The target is the DUF982 domain-containing protein from the Rhizobium/Agrobacterium group, and the binder is a nanobody.

Target sequence: MERDNLHIFSPVIISLGDANPDRTISSVEEAAEELLTEWPIDDGDRYYEAVKACLDCITSNADPDFARTAFVQAAEEAGMSIKGDIFRHL

Starting binder sequence: QVQLQESGGGLVQAGGSLRLSCAASGTIDGIVLQGWYRQAPGKEREFVATILGRRGKIYADSVKGRFTISRDNAKNTVYLQMNSLKPEDTAVYYCAVILMTYPFLIYWGQGTQVTVSS

Structure prediction before any mutation:
């Protein structure tokens, strides 16, 4: 019933553009919440990969950085801007 | 607290079909994901399929086109229709439910055995 610690990764700042507020995502759990509740698309290949990557980390303790990478790709697929602590050369 | 009851497993010949059910009961507000994992003897548990909210469905590559996941919201029950079964599908199938709380809570069923013979 109780859970282990959050699966932290280097923050990612996402924006839908326009005047929408930026959102800072710093854990696999926060990324999953974005993907599962109010994501702007629900049928993208990167979206599905990101949901699965987050689930793998939460259910099996896979590397949080894999979920972070997949989340960034899903955000780009959805047309979001990536701001802040972005590791462009990785 | 969430209780999960899986059913529908059994022995079937290759090429056959089975339908698994996972009924969720208890404090089920906030469920954002209900799906299926499986574990064959000597292997790690692997993802099979899940329903996302109202409309999203995700399948493992190994089951795409053969398995269909569905949900009856009135009964809080998720079904996995498994067609064209192969011996490689033999495993204990587990229902999993995730509640969107802070932090996430994950509930697992007891599992139901699926055996595909050929």
């Amino acid at each position: 019933m109780e859970r282990d610690n959050l699966h932290i990764f280097s923050p990612v700042i996402i924006s839908l553009g326009d005047a929408n507020p930026d959102r800072t995502i710093s854990s696999v759990e926060e990324a999953a919440e974005e993907l599962l509740t109010e994501w702007p698309i629900d049928d993208g290949d990167r979206y599905y990969e990101a949901v699965k990557a987050c689930l793998d980390c939460i259910t099996s303790n896979a590397d949080p950085d894999f979920a972070r990478t997949a989340f960034v790709q899903a955000a780009e697929e959805a047309g979001m801007s990536i701001k802040g602590d972005i590791f462009r050369h990785l | 607290q969430v209780q999960l009851q899986e059913s529908g497993g059994g022995l079937v010949q290759a090429g056959g079909s089975l339908r698994l059910s996972c009924a969720a009961s208890g404090t089920i507000d906030g469920i954002v994901l209900q799906g299926w994992y499986r574990q064959a003897p000597g292997k790690e548990r692997e993802f099979v399929a899940t329903i996302l909210g109202r409309r999203g469905k995700i399948y493992a590559d190994s089951v795409k086109g053969r398995f269909t996941i569905s949900r009856d919201n009135a009964k809080n029950t998720v079904y996995l229709q498994m067609n064209s079964l192969k011996p490689e599908d033999t495993a204990v199938y587990y229902c999993a439910v995730i509640l969107m709380t802070y932090p996430f809570l994950i509930y697992w069923g007891q599992g139901t055995q699926v055996t595909v013979s050929s």

Nothing here was tested in the laboratory: the structures and the effects on binding are all computed by models.

Numbering runs sequentially along each chain as shown. Suppose the first mutant carries K57L in the binder's CDR2 and P103G in its CDR3. In the parent, K57 lightly touches the target's Y48 and P103 lightly touches the target's L6. What happens when both side chains are trimmed of charge or bulk?

Result: both edits are predicted to be tolerated, with no clear change, so the parent stays. Neither new residue keeps a steady contact. The likely reason is that little was lost, since the old contacts were slight.

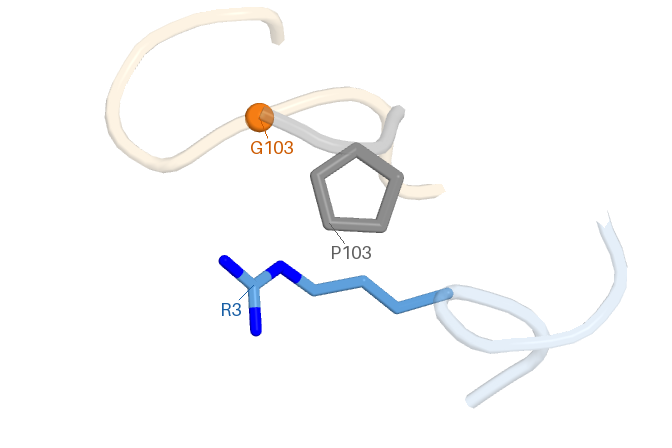
P103G near the target's R3, with the old side chain in gray, the new one in orange and the target in blue. These views use one predicted model apiece and draw its polar contacts as dashes; a bond that most other predictions lack is treated as absent in the text.

Next come L52T and G56S in CDR2 with M100R in CDR3. L52 rests on the target's Y47 and V51, G56 has no steady contact, and M100 lies against the target's E33 and L36. Can polar groups do the work here?

Result: the predicted effect is neutral, and the parent is kept. T52 now meets the target's L36, S56 hydrogen-bonds to the backbone of the target's D42, and R100 forms a salt bridge with the target's E33. Meanwhile the binder's F104 loses E29 and I58, which may offset those gains.

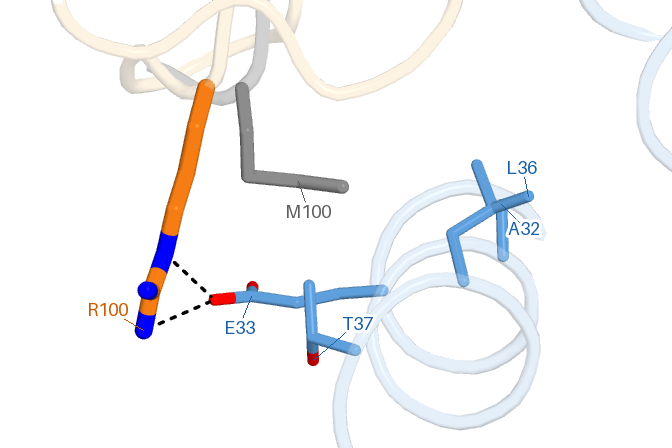
M100R beside the target's A32, E33, L36 and T37.

What if M100R is paired instead with I28T in CDR1? I28 has no steady contact, while M100 still covers the target's E33 and L36.

Result: again binding is predicted to stay about level, and the parent does not change. The binder settles in a shifted pose, where R100 lies on the target's T37 without the salt bridge and the binder's I106 leaves I58. Perhaps arginine helps only when the pose lets its charge reach E33.

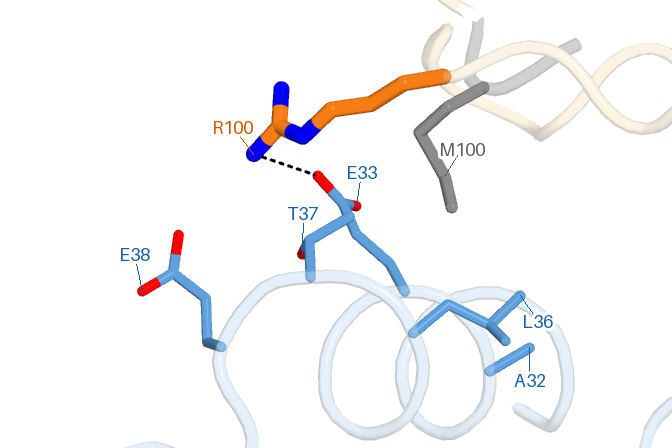
M100R beside the target's A32, E33, L36, T37 and E38.

Now consider two CDR3 isoleucines. I98 makes light contact with the target's L55, and I106 sits on the target's I58. How does the interface respond to I98E and I106A together?

Result: this mutant is predicted to bind more weakly, and the parent remains. The model gives no pose reliable enough to read new contacts from. A plausible reason is that a charge near L55 and a smaller side chain near I58 both suit a greasy surface poorly, though the two effects cannot be separated.

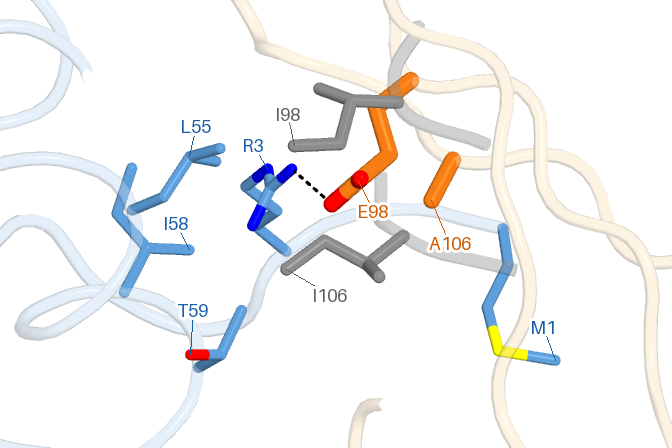
I98E and I106A near the target's M1, R3, L55, I58 and T59.

Three edits now fall side by side in CDR3: P103G, F104L and L105E. P103 only grazes the target's L6, F104 spans E29, A32 and I58, and L105 lies on M1 and R3. Is this stretch better with less bulk and a negative charge?

Result: the combination is predicted to be advantageous, and all three edits carry forward into a new parent. L104 keeps I58, G103 and E105 make only light contacts with R3 and M1, and the binder's M100 gains T37. A negative charge near the positive R3 may help, but no mutant isolates any of the three.

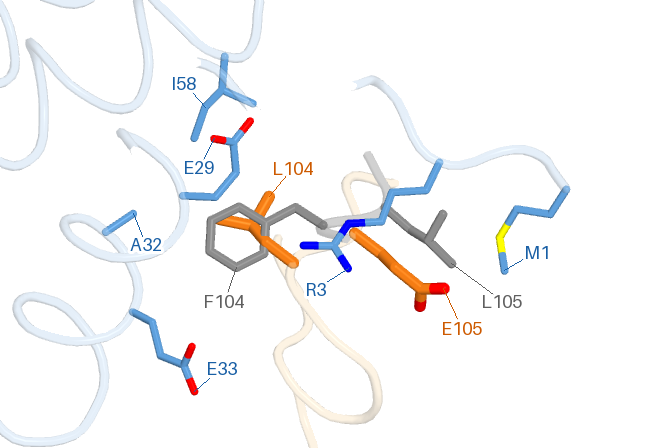
F104L and L105E beside the target's M1, R3, E29, A32, E33 and I58.

With that parent, I98 rests on the target's L55 and M100 on E33 and T37. What do I98L and M100R do, both in CDR3?

Result: the pair is predicted to boost binding, and both edits are kept. L98 still covers L55, while R100 holds its two contacts and adds a salt bridge with E33. The binder's L33 gains L36, and its L104 trades I58 for A32 and E33. Opposite charges meeting at E33 are a likely contributor, although I98L arrived at the same time.

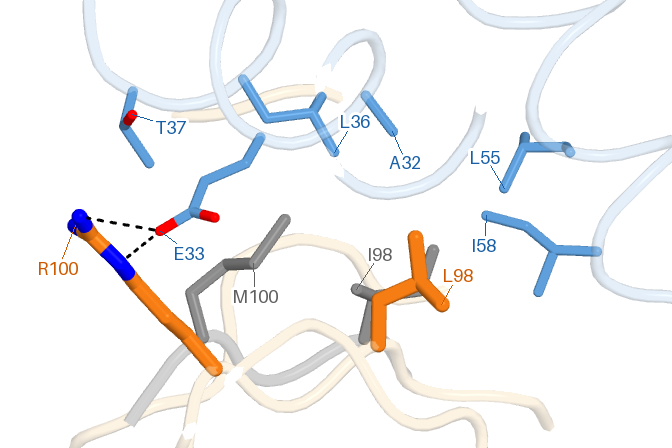
I98L and M100R beside the target's A32, E33, L36, T37, L55 and I58.

Would more arginine in CDR3 help further? This mutant has Y102R, where the tyrosine has no steady contact, and I106R, where the isoleucine covers the target's I58.

Result: the edits are predicted to be strongly damaging, and the parent stands. No dependable pose comes out, so new contacts can't be described. Swapping a greasy residue for a charged one against I58 is the probable problem.

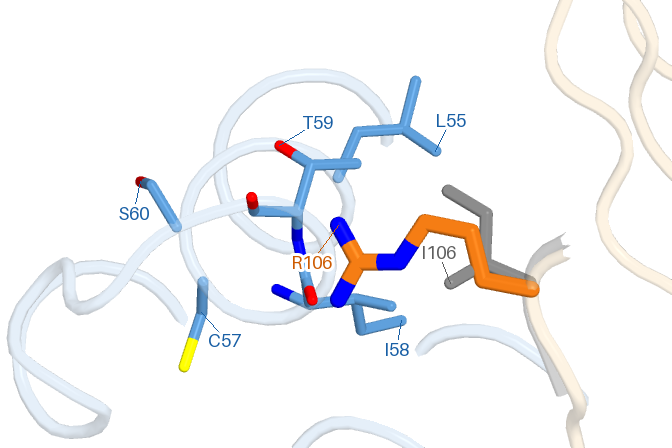
I106R laid onto the parent's pose, near the target's L55, C57, I58, T59 and S60.

Take V32L in CDR1, G56S in CDR2 and E105R in CDR3. V32 sits on the target's L36, G56 brushes Y48, and E105 has no steady contact. What does the trio do?

Result: the predicted effect is negative, and none of the edits is carried forward. L32 keeps L36 and S56 hydrogen-bonds to the backbone of D42, but the binder's L33, L52 and L98 lose L36, Y48 and L55 respectively. Reversing the charge at 105, near the target's positive R3, may add to the harm.

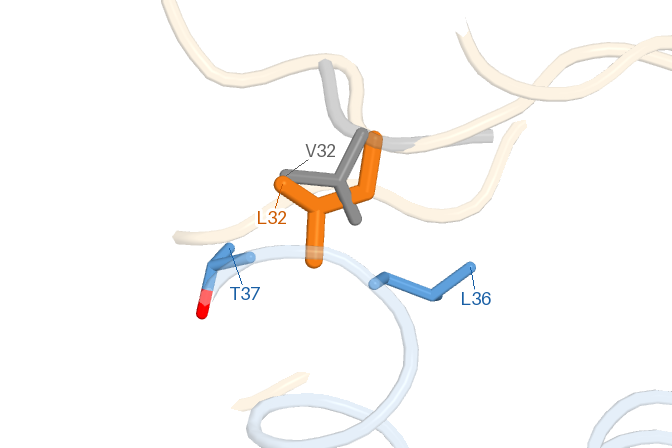
V32L beside the target's L36 and T37.

Can a flexible methionine replace isoleucine at 106? I106M comes with Q34M in CDR1 and G56S in CDR2. I106 lies on the target's I58, Q34 has no steady contact, and G56 only brushes Y48.

Result: the mutant is predicted to bind more weakly, leaving the parent in place. M106 moves from I58 to T59, and although S56 again reaches the backbone of D42, the binder's V32, L52 and L98 each lose a contact. The loss of greasy contacts is the likely cause, but which edit triggers it is unclear.

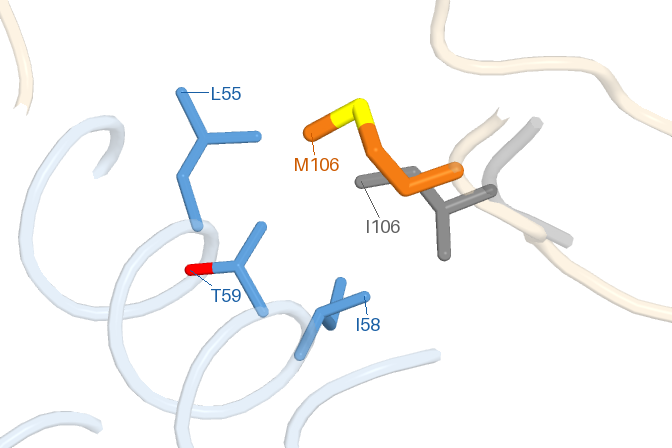
I106M beside the target's L55, I58 and T59.

What about aromatic rings? R55H is in CDR2, with R100Y and I106Y in CDR3. R55 touches the target's D42, R100 pairs with E33 and touches T37, and I106 covers I58.

Result: this set is predicted to diminish binding greatly, so the parent is retained. H55 has no steady contact, Y100 replaces the salt bridge with a hydrogen bond to E33, and Y106 spreads over L55, I58 and T59 while the binder's L98 loses L55. Losing the full charge pairing at E33 may matter more than the added ring contacts.

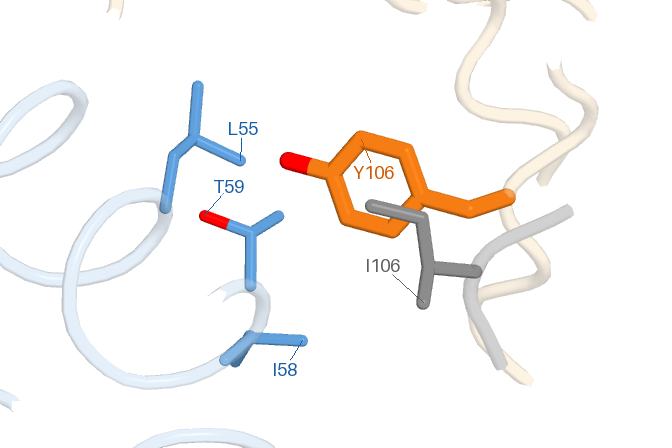
I106Y beside the target's L55, I58 and T59.

Here G56S returns with L99D in CDR3. G56 brushes the target's Y48, and L99 has no steady contact. Does the serine do more in this company?

Result: the two edits are predicted to be tolerated, with no real gain, and the parent is unchanged. S56 hydrogen-bonds to the backbone of D42 and rests on Y48, while the binder's L52 swaps Y48 for L36. D99 touches nothing steadily, which fits its lack of visible effect.

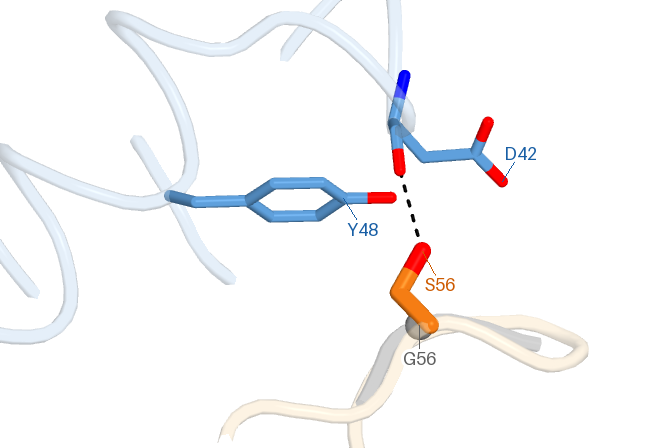
G56S beside the target's D42 and Y48.

Consider L33H in CDR1, R55E in CDR2 and Y102D in CDR3. L33 covers the target's L36 and L55, R55 touches D42, and Y102 has no steady contact. How does binding respond?

Result: binding is predicted to weaken, and the parent holds. H33 keeps both of its contacts, whereas E55 has none. Placing a negative charge near the negative D42 is a likely penalty, and a more polar ring against two leucines may be another.

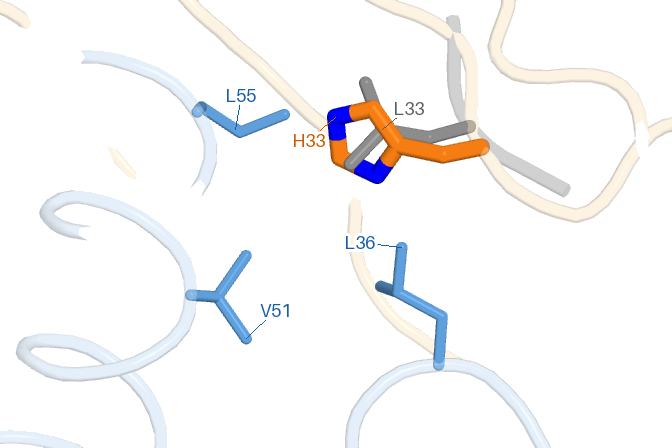
L33H beside the target's L36, V51 and L55.

If R55 gives way to no side chain at all, what follows? R55G is joined by K57L, both in CDR2. R55 touches the target's D42, and K57 has no steady contact.

Result: the pair is predicted to bind more tightly, and both edits enter the new parent. G55 gives up D42 and L57 lightly meets Y48, while the neighboring R54 gains hydrogen bonds to the backbone of L35 and W39. Those bonds may outweigh the lost contact. K57L looked neutral earlier alongside P103G, but R55G is not tested alone.

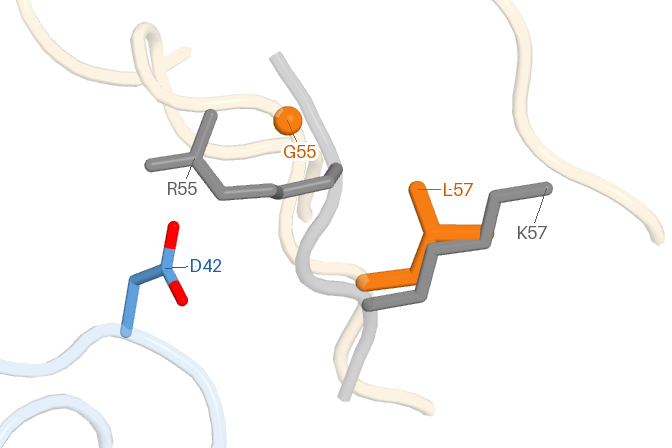
R55G and K57L near the target's D42.

How finely is side-chain size tuned? The edits are G56P in CDR2 with L98V and L104V in CDR3. G56 brushes the target's Y48, L98 covers L55, and L104 lies on A32 and E33.

Result: the mutant is predicted to be severely damaging, and the parent stays. P56 touches D42 and V104 even adds E29, but V98 has only a light hold on L36 and L55. The shorter valine at 98 may fill the space poorly, yet the rigid proline could also be to blame.

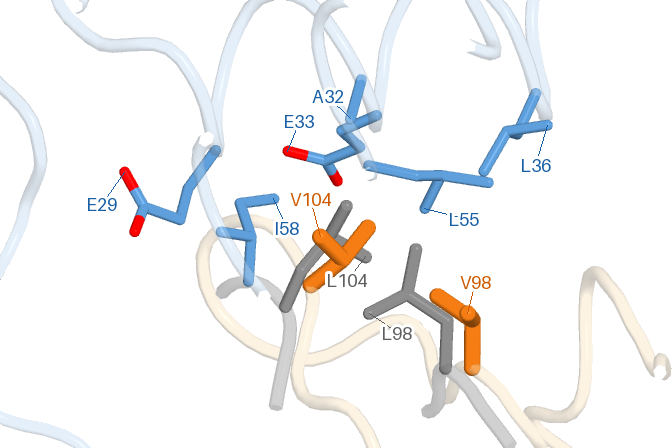
L98V and L104V beside the target's E29, A32, E33, L36, L55 and I58.

V32L appears again, now with I28T, both in CDR1. V32 sits on the target's L36, and I28 has no steady contact. What does the pair do on this parent?

Result: the predicted effect is positive, and both edits are carried forward. L32 holds L36, T28 still touches nothing steadily, and the binder's R54 gains L36, while R100 loses T37 and L104 loses E33. The larger leucine may cover L36 better, but the contacts alone do not settle it.

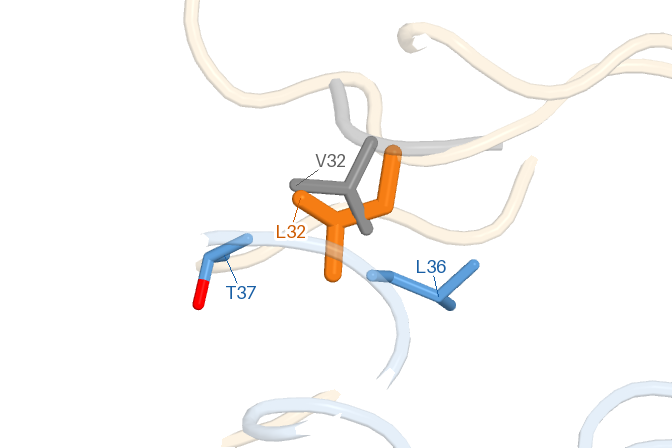
V32L beside the target's L36 and T37.

Now L32F in CDR1 meets L98Q and Y107T in CDR3. L32 lies on the target's L36, L98 now rests on I58, and Y107 has no steady contact. Can this surface accept a ring at 32 and an amide at 98?

Result: the three edits are predicted to diminish binding sharply, and the parent remains. The modelled pose is too uncertain to interpret. A polar glutamine facing I58 is one likely fault, and the bulk of phenylalanine may be another.

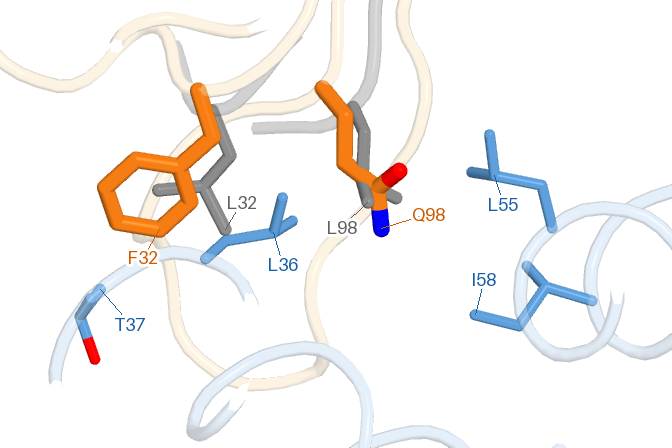
L32F and L98Q near the target's L36, T37, L55 and I58.

Finally, take L32I in CDR1 and L52S in CDR2. L32 covers the target's L36, and L52 spans L36, Y47 and Y48. What do a branched side chain and a small polar one change?

Result: the mutant is predicted to bind far more weakly, and the parent is kept. I32 reaches E33, L36 and T37, but S52 retains only a light touch on L36, and the binder's R54 loses L35 and W39. The small serine probably cannot replace leucine's greasy cover.

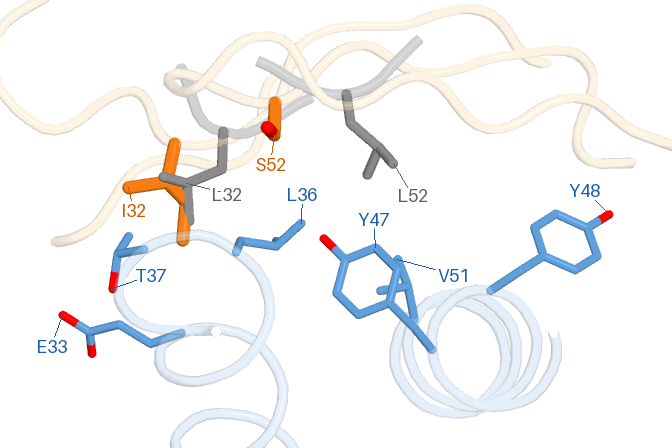
L32I and L52S beside the target's E33, L36, T37, Y47, Y48 and V51.

The overall best is therefore the parent that gained I28T and V32L. Relative to the start it also carries R55G, K57L, I98L, M100R, P103G, F104L and L105E, and it is predicted to bind much more strongly.

Best binder sequence: QVQLQESGGGLVQAGGSLRLSCAASGTTDGILLQGWYRQAPGKEREFVATILGRGGLIYADSVKGRFTISRDNAKNTVYLQMNSLKPEDTAVYYCAVLLRTYGLEIYWGQGTQVTVSS

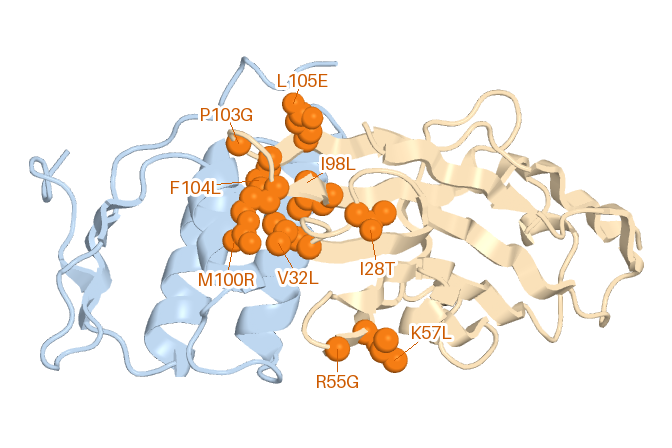
The whole final complex, with the target in pale blue, the binder in pale orange and the side chains that differ from the start as orange spheres.

What, then, does this target want from a binder? The predictions favor a greasy core ringed by a few well-placed charges. L32, L33 and L52 cover the target's L36, with L33 also on L55 and L52 on Y47 and Y48. I58 meets Y48 and V51, L98 and I106 meet I58, and L104 meets E29. Leucine is the favored choice at 32, 98 and 104, and isoleucine at 106, where alanine, arginine, methionine and tyrosine all appear in weaker mutants, though always beside other edits.

Around that core, R100 suits the negative E33, but M100R shows a gain only in the mutant where it comes with I98L. E105 suits the positive R3, and the final model shows a salt bridge there. R54 is best left free to hydrogen-bond to the backbone of L35 and W39, and glycine at 55 seems to fit that arrangement, while glutamate and histidine there appear only in weaker mutants.

What should be avoided? Polar or charged side chains facing L55 and I58, and a small polar residue at 52 on the present design, are the clearest risks. G56S is a caution of another kind: it repeatedly gains a hydrogen bond to D42, yet no mutant carrying it is predicted to improve. A new contact is not, by itself, a better binder.